# Designing a minibinder for a DUF6647 protein

A protein surface that mixes oily side chains with charged ones poses a problem of balance: a binder must cover the nonpolar parts without stranding polar groups away from water. The target here is a DUF6647 domain-containing protein from Roseobacteraceae, possibly a single domain of it. Its site sets Phe40, Phe41, Trp148, Leu151 and Tyr152 alongside Arg44, Arg56 and Glu122. All structures and effects on binding described here are computed predictions, not laboratory measurements.

Target sequence: MEGLIDLLLSFVEDHSAYNVAGMDHPVVVEVSRQDLTKQFFRGRAHMMPADGVEERLNALYVAGRDGPDVIFIVPAEEVSGASYFDNPHDNPLWREILLHELVHHAQNQQGGETWSCVSRGEAEAYEIGGVYLETLGLPDPMSNRNIWKDLYESC

Starting binder, 87 residues: GNFMSEEEAEKELYKLLRRMKKAKNEIELLLALREFMKAVKNGKLSKEILEELQEELEKILLEKGVPPQRIFHFSEEIEKKIEEQNQ

The binder meets this site with its second, third and fourth helices and the loop leading into the fourth. Each candidate is made from the current lead, the best design so far, and is compared with it.

## The fourth helix and its loop

Changing the binder's glutamate 79 to tryptophan is predicted to be harmless. Glu79 forms a salt bridge with the target's Arg44, whereas the indole finds no steady partner. The bridge seems dispensable, perhaps because water competes well for exposed charges. The starting design remains the current lead.

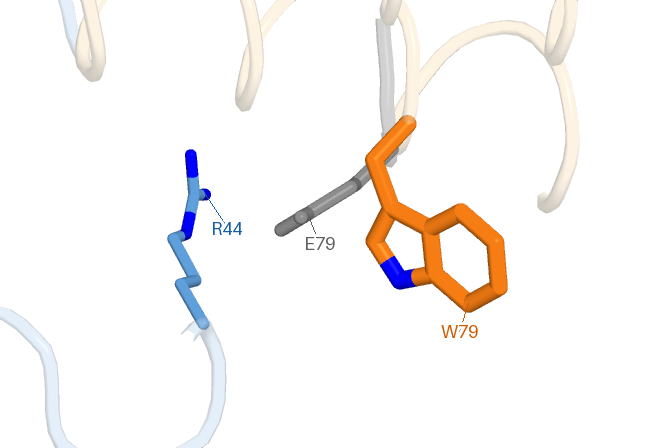
Glutamate 79 to tryptophan beside the target's Arg44, with the old side chain gray, the new one orange and target residues blue. The close-ups each come from a single predicted structure, whose polar contacts are dashed; only those that persist from model to model count as bonds in the text.

The mutation of arginine 70 to valine, in the same helix, is predicted to diminish binding. Arg70 lies against the target's Tyr126, Met142 and Trp148, hydrogen-bonds to Tyr126 and makes a backbone hydrogen bond with Tyr152. With valine, the binder cannot be placed confidently on the target. A short branched group probably lacks the reach to serve these partners, and it is not kept.

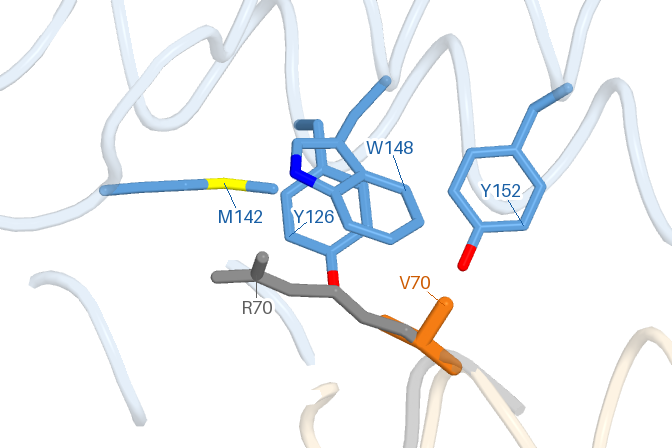
Arginine 70 to valine, with the target's Tyr126, Met142, Trp148 and Tyr152.

A candidate combining phenylalanine 74 to methionine with glutamate 79 to alanine is predicted to leave binding about unchanged. Phe74 rests on the target's Trp148, Leu151 and Tyr152, and methionine retains the latter two. Alanine gives up the Arg44 bridge. Elsewhere, the binder's Gln69 reaches Phe40 and its Lys80 bonds to the backbone of Ser116. The pair is not adopted, but it suggests that position 74 need not be aromatic.

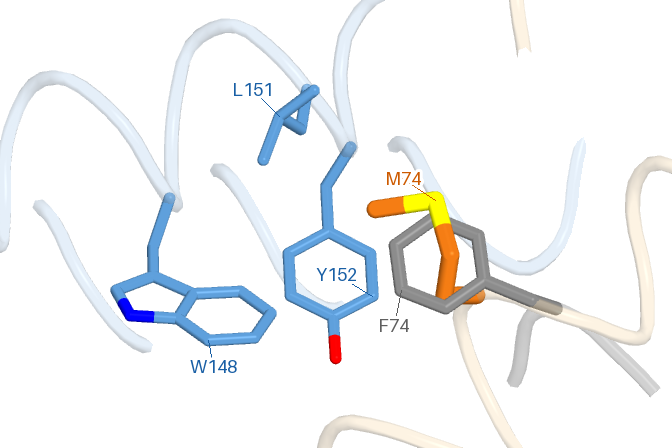
Phenylalanine 74 to methionine, with the target's Trp148, Leu151 and Tyr152.

In the binder's loop, proline 67 to tryptophan is predicted to be harmful. Proline only grazes the target's Arg56, yet the mutant has no reliable docked arrangement and is dropped. So light a contact explains little. Proline's ring may hold the loop in shape, or the indole may be too bulky.

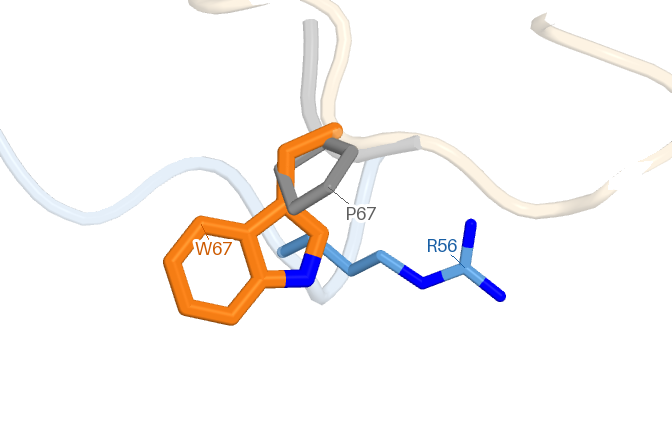
Proline 67 to tryptophan, near the target's Arg56.

## The target's C-terminus and the Met47 patch

Lysine 41 to arginine, in the binder's second helix, is predicted to boost binding. Lysine hydrogen-bonds to the backbone of the target's terminal Cys155, while arginine lies against that residue. The binder's Gln69 gains contact with Phe40, and its Glu77 loses a bond to the backbone of Ser119. The broad guanidinium group may fit the chain end better, though the contacts give no clear reason. This candidate becomes the current lead.

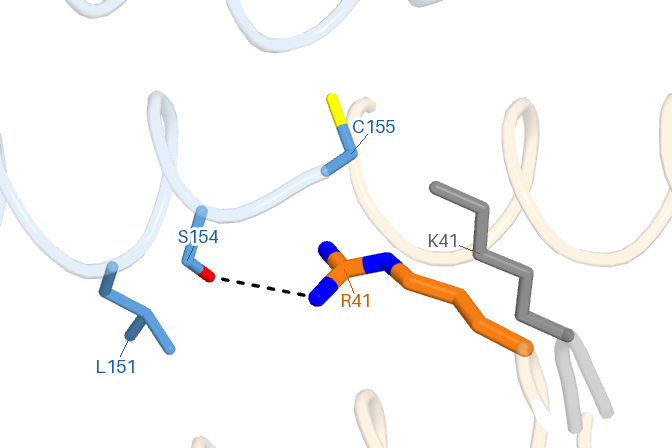
Lysine 41 to arginine, with the target's Leu151, Ser154 and Cys155.

On the third helix, glutamate 58 to histidine is predicted to be harmless. Both side chains touch the target's Met47, although the binder's Leu62 loses its own contact there. A negative charge appears unnecessary for covering this methionine. The current lead keeps Glu58.

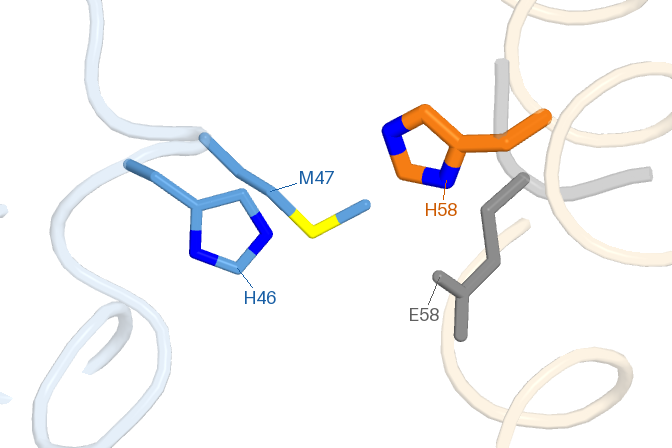
Glutamate 58 to histidine, with the target's His46 and Met47.

One turn along, leucine 62 to isoleucine is predicted to have a neutral effect. Either isomer offers hydrocarbon to the target's Met47, which seems indifferent to the branching. The binder's Arg41 gains contact with Ser154, while its Glu26 loses a bond to Trp148 and its Arg70 slips off Tyr126. Leucine stays.

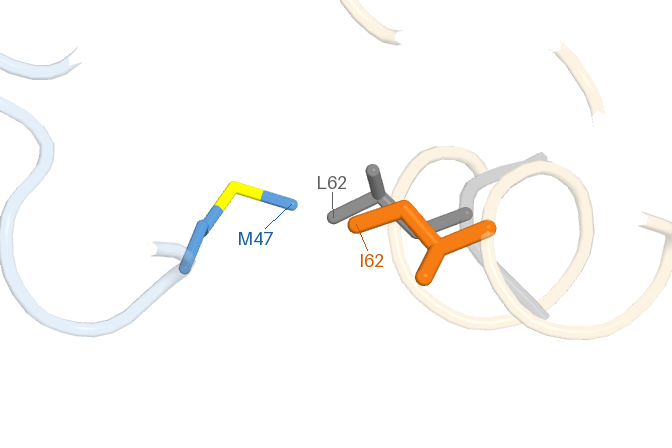
Leucine 62 to isoleucine, against the target's Met47.

## The face of the fourth helix

Replacing phenylalanine 72 with aspartate is predicted to be harmless. The binder's ring touches the target's Phe40, Phe41, Arg44 and Met47. Aspartate keeps the Phe40 contact and forms a salt bridge with Arg44, while the binder's Gln69 leaves Phe40. The new ion pair may offset the lost nonpolar surface, but Phe72 is retained.

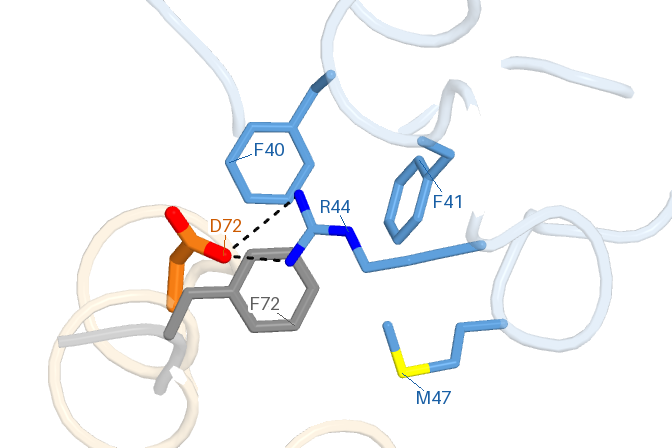
Phenylalanine 72 to aspartate, with the target's Phe40, Phe41, Arg44 and Met47.

Histidine 73 to valine is predicted to boost binding greatly. His73 hydrogen-bonds to the target's Glu122 and touches both it and Tyr152. Valine forfeits the bond, keeps both contacts and adds Ser119. A compact nonpolar group plausibly fits this space better and costs less to take out of water than an imidazole. Val73 enters the current lead.

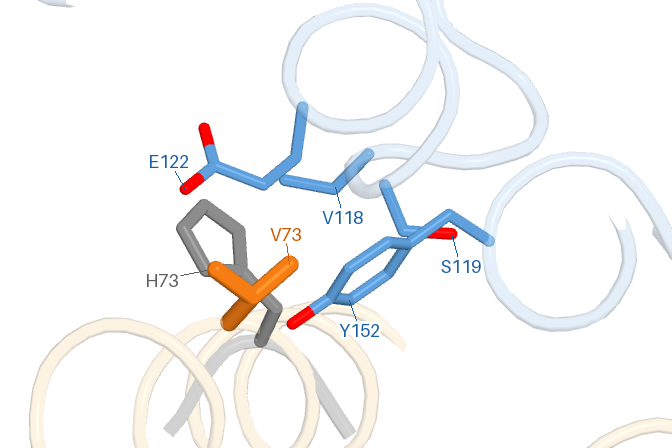
Histidine 73 to valine, with the target's Val118, Ser119, Glu122 and Tyr152.

Together, proline 67 to glycine and arginine 70 to histidine are predicted to be harmful. Proline now rests on the target's Arg56, which glycine scarcely reaches. Histidine keeps Tyr126 and Trp148 and hydrogen-bonds to Tyr152, but misses Met142. The binder's Leu30 gains Leu151, while its Glu26 and Arg41 lose bonds to Ser143 and Ser154. This candidate cannot separate a looser loop from a shorter side chain, and neither mutation is kept.

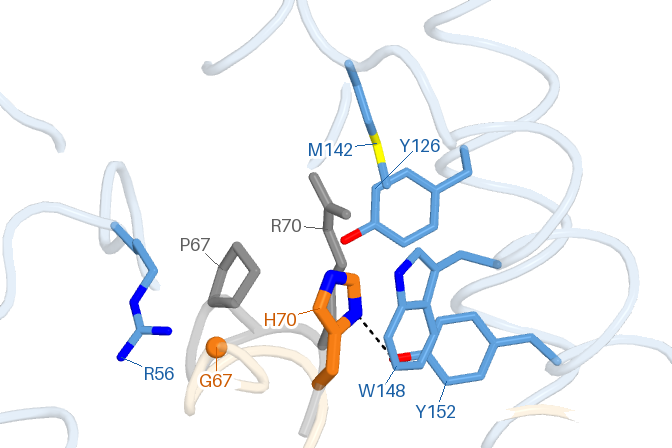
Proline 67 to glycine and arginine 70 to histidine, with the target's Arg56, Tyr126, Met142, Trp148 and Tyr152.

## The Cys155 rim and the Tyr126 region

Arginine 41 to histidine is predicted to leave binding much as it is. Histidine still touches the target's Cys155 but lacks arginine's hydrogen bond to Ser154. Meanwhile, the binder's Glu77 gains contact with Cys117 and bonds to the backbone of Val118 and Ser119. A flat nitrogen-bearing group may matter more here than a full positive charge. Arg41 remains.

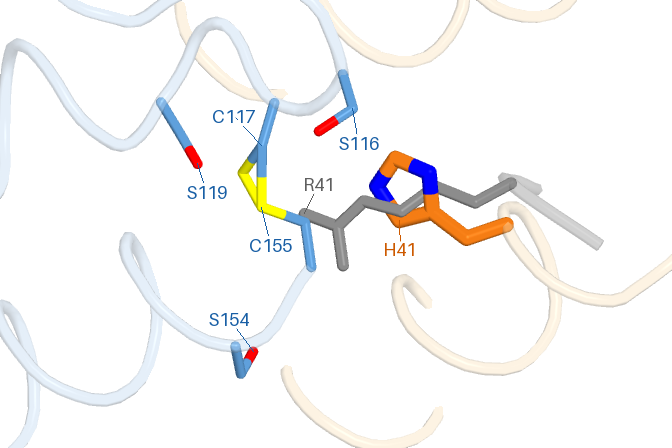
Arginine 41 to histidine, with the target's Ser116, Cys117, Ser119, Ser154 and Cys155.

On its own, arginine 70 to histidine is predicted to diminish binding sharply. The imidazole touches the target's Tyr126, Trp148 and Tyr152 and hydrogen-bonds to the last, but it falls short of Met142, and the binder's Arg41 loses its Ser154 bond. As with valine, the likely deficit is length and charge, since a cation can interact favorably with aromatic rings. The current lead stands.

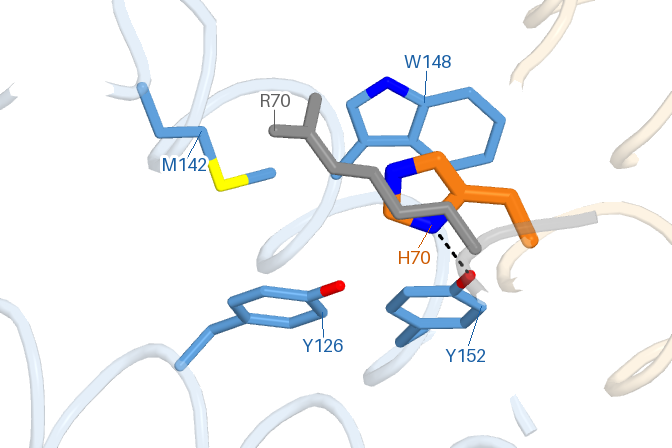
Arginine 70 to histidine, with the target's Tyr126, Met142, Trp148 and Tyr152.

Pairing arginine 70 to histidine with lysine 80 to glutamate is predicted to be harmful. His70 again misses the target's Met142. Lys80 skims Trp115, Ser116 and Val118, whereas glutamate skims only Val118, and the binder's Glu76 gains a bridge to Arg44. The predicted loss is milder than with histidine alone, but the pair is set aside.

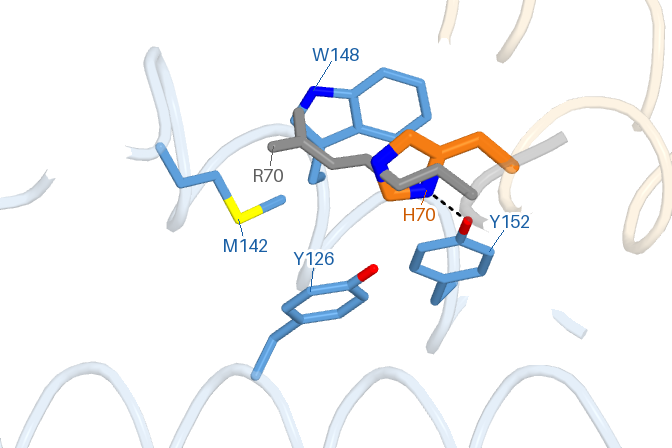
Arginine 70 to histidine, shown with the target's Tyr126, Met142, Trp148 and Tyr152.

## The Leu151 helix and the Val118 edge

In the binder's second helix, arginine 34 to isoleucine is predicted to diminish binding. Both residues lean on the target's Leu151, so the contacts do not explain the decline. Arginine stays in the current lead.

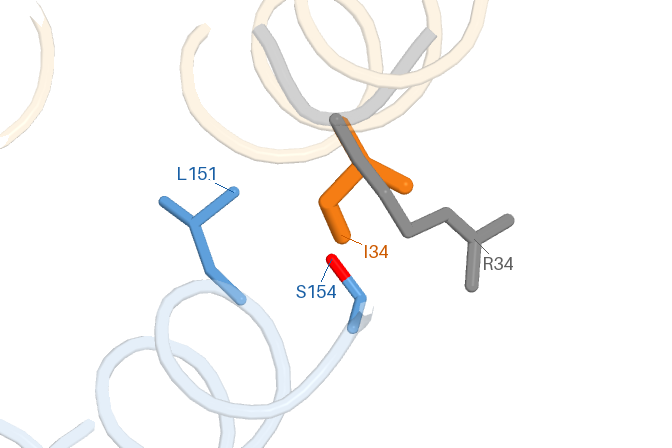
Arginine 34 to isoleucine, with the target's Leu151 and Ser154.

Taken alone, lysine 80 to glutamate is predicted to be harmless. Lysine brushes the target's Trp115, Ser116 and Val118, and glutamate brushes Cys117 and Val118. With so little contact in this design, reversing the charge seems to matter little, and the mutation is not adopted.

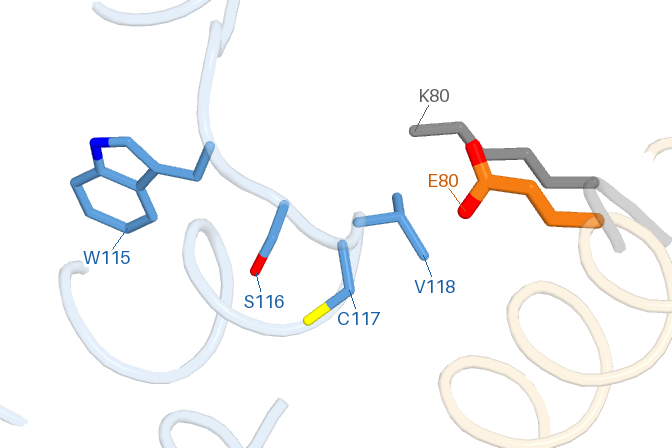
Lysine 80 to glutamate, with the target's Trp115, Ser116, Cys117 and Val118.

Phenylalanine 74 to leucine is predicted to be helpful. Like methionine before it, leucine keeps the target's Leu151 and Tyr152 and gives up Trp148. Now, however, the binder's Leu33 reaches Trp148, and its Arg41 trades the Ser154 bond for bonds to the backbone of Leu151 and Tyr152. Leucine's particular shape may let the second helix settle more closely. This candidate becomes the current lead.

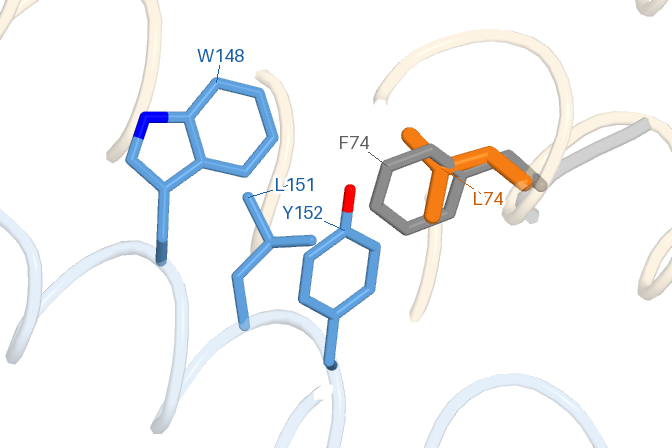
Phenylalanine 74 to leucine, with the target's Trp148, Leu151 and Tyr152.

Combining arginine 34 to isoleucine with lysine 80 to glutamate is predicted to boost binding. Arg34 here forms a salt bridge with the target's Asp150, which isoleucine surrenders while staying on Leu151. Glu80 keeps lysine's contact with Val118 and adds a hydrogen bond to its backbone. The binder's Glu26 bonds to Trp148 and its Met37 reaches Leu151, while Leu74 leaves Leu151 and Arg41 loses its Tyr152 bond.

Neither mutation is predicted to help singly in the earlier design, so the gain may depend on their pairing, on Leu74, or on both. The two are carried forward.

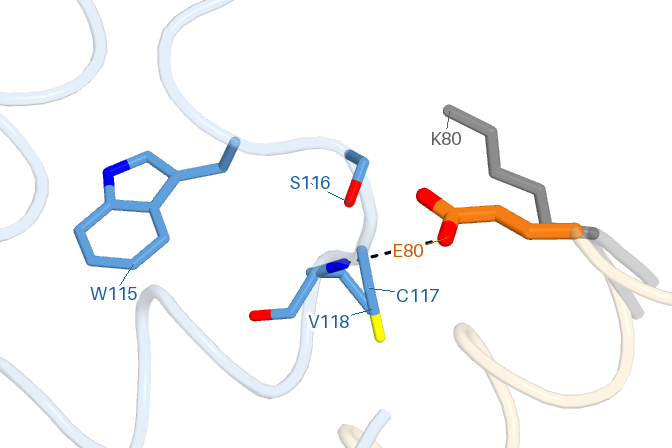
Lysine 80 to glutamate, shown with the target's Trp115, Ser116, Cys117 and Val118.

## What the site asks of a binder

The best design carries Ile34, Arg41, Val73, Leu74 and Glu80. Its interface is modelled with confidence, and it is predicted to bind far better than the starting design.

Final sequence: GNFMSEEEAEKELYKLLRRMKKAKNEIELLLALIEFMKAVRNGKLSKEILEELQEELEKILLEKGVPPQRIFVLSEEIEEKIEEQNQ

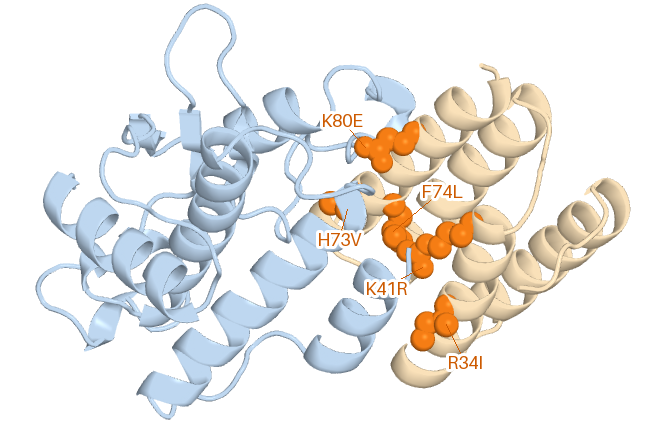
The whole final complex, with the target pale blue, the binder pale orange and side chains that differ from the start as orange spheres.

The predictions favor a long cationic side chain at binder position 70, where arginine spans the target's Tyr126, Met142 and Trp148. Beside it, they favor compact aliphatic residues: valine at 73 against Ser119, Glu122 and Tyr152, and leucine at 74 against Tyr152. Arginine at 41 suits the target's C-terminus, with histidine a comparable choice. Ile34 and Glu80 are favored only as a pair, in a design containing Leu74.

In the final model, the binder's Leu30, Leu33 and Met37 cover the target helix bearing Trp148 and Leu151, Glu26 supplies hydrogen bonds nearby, and Pro68 meets Phe40 and Phe41, though none of these binder positions is varied. Positions 58, 62, 72 and 79, facing Arg44 and Met47, tolerate the substitutions tried.

The predictions argue against shortening Arg70, placing tryptophan at loop position 67, or keeping histidine at 73 for the sake of its hydrogen bond.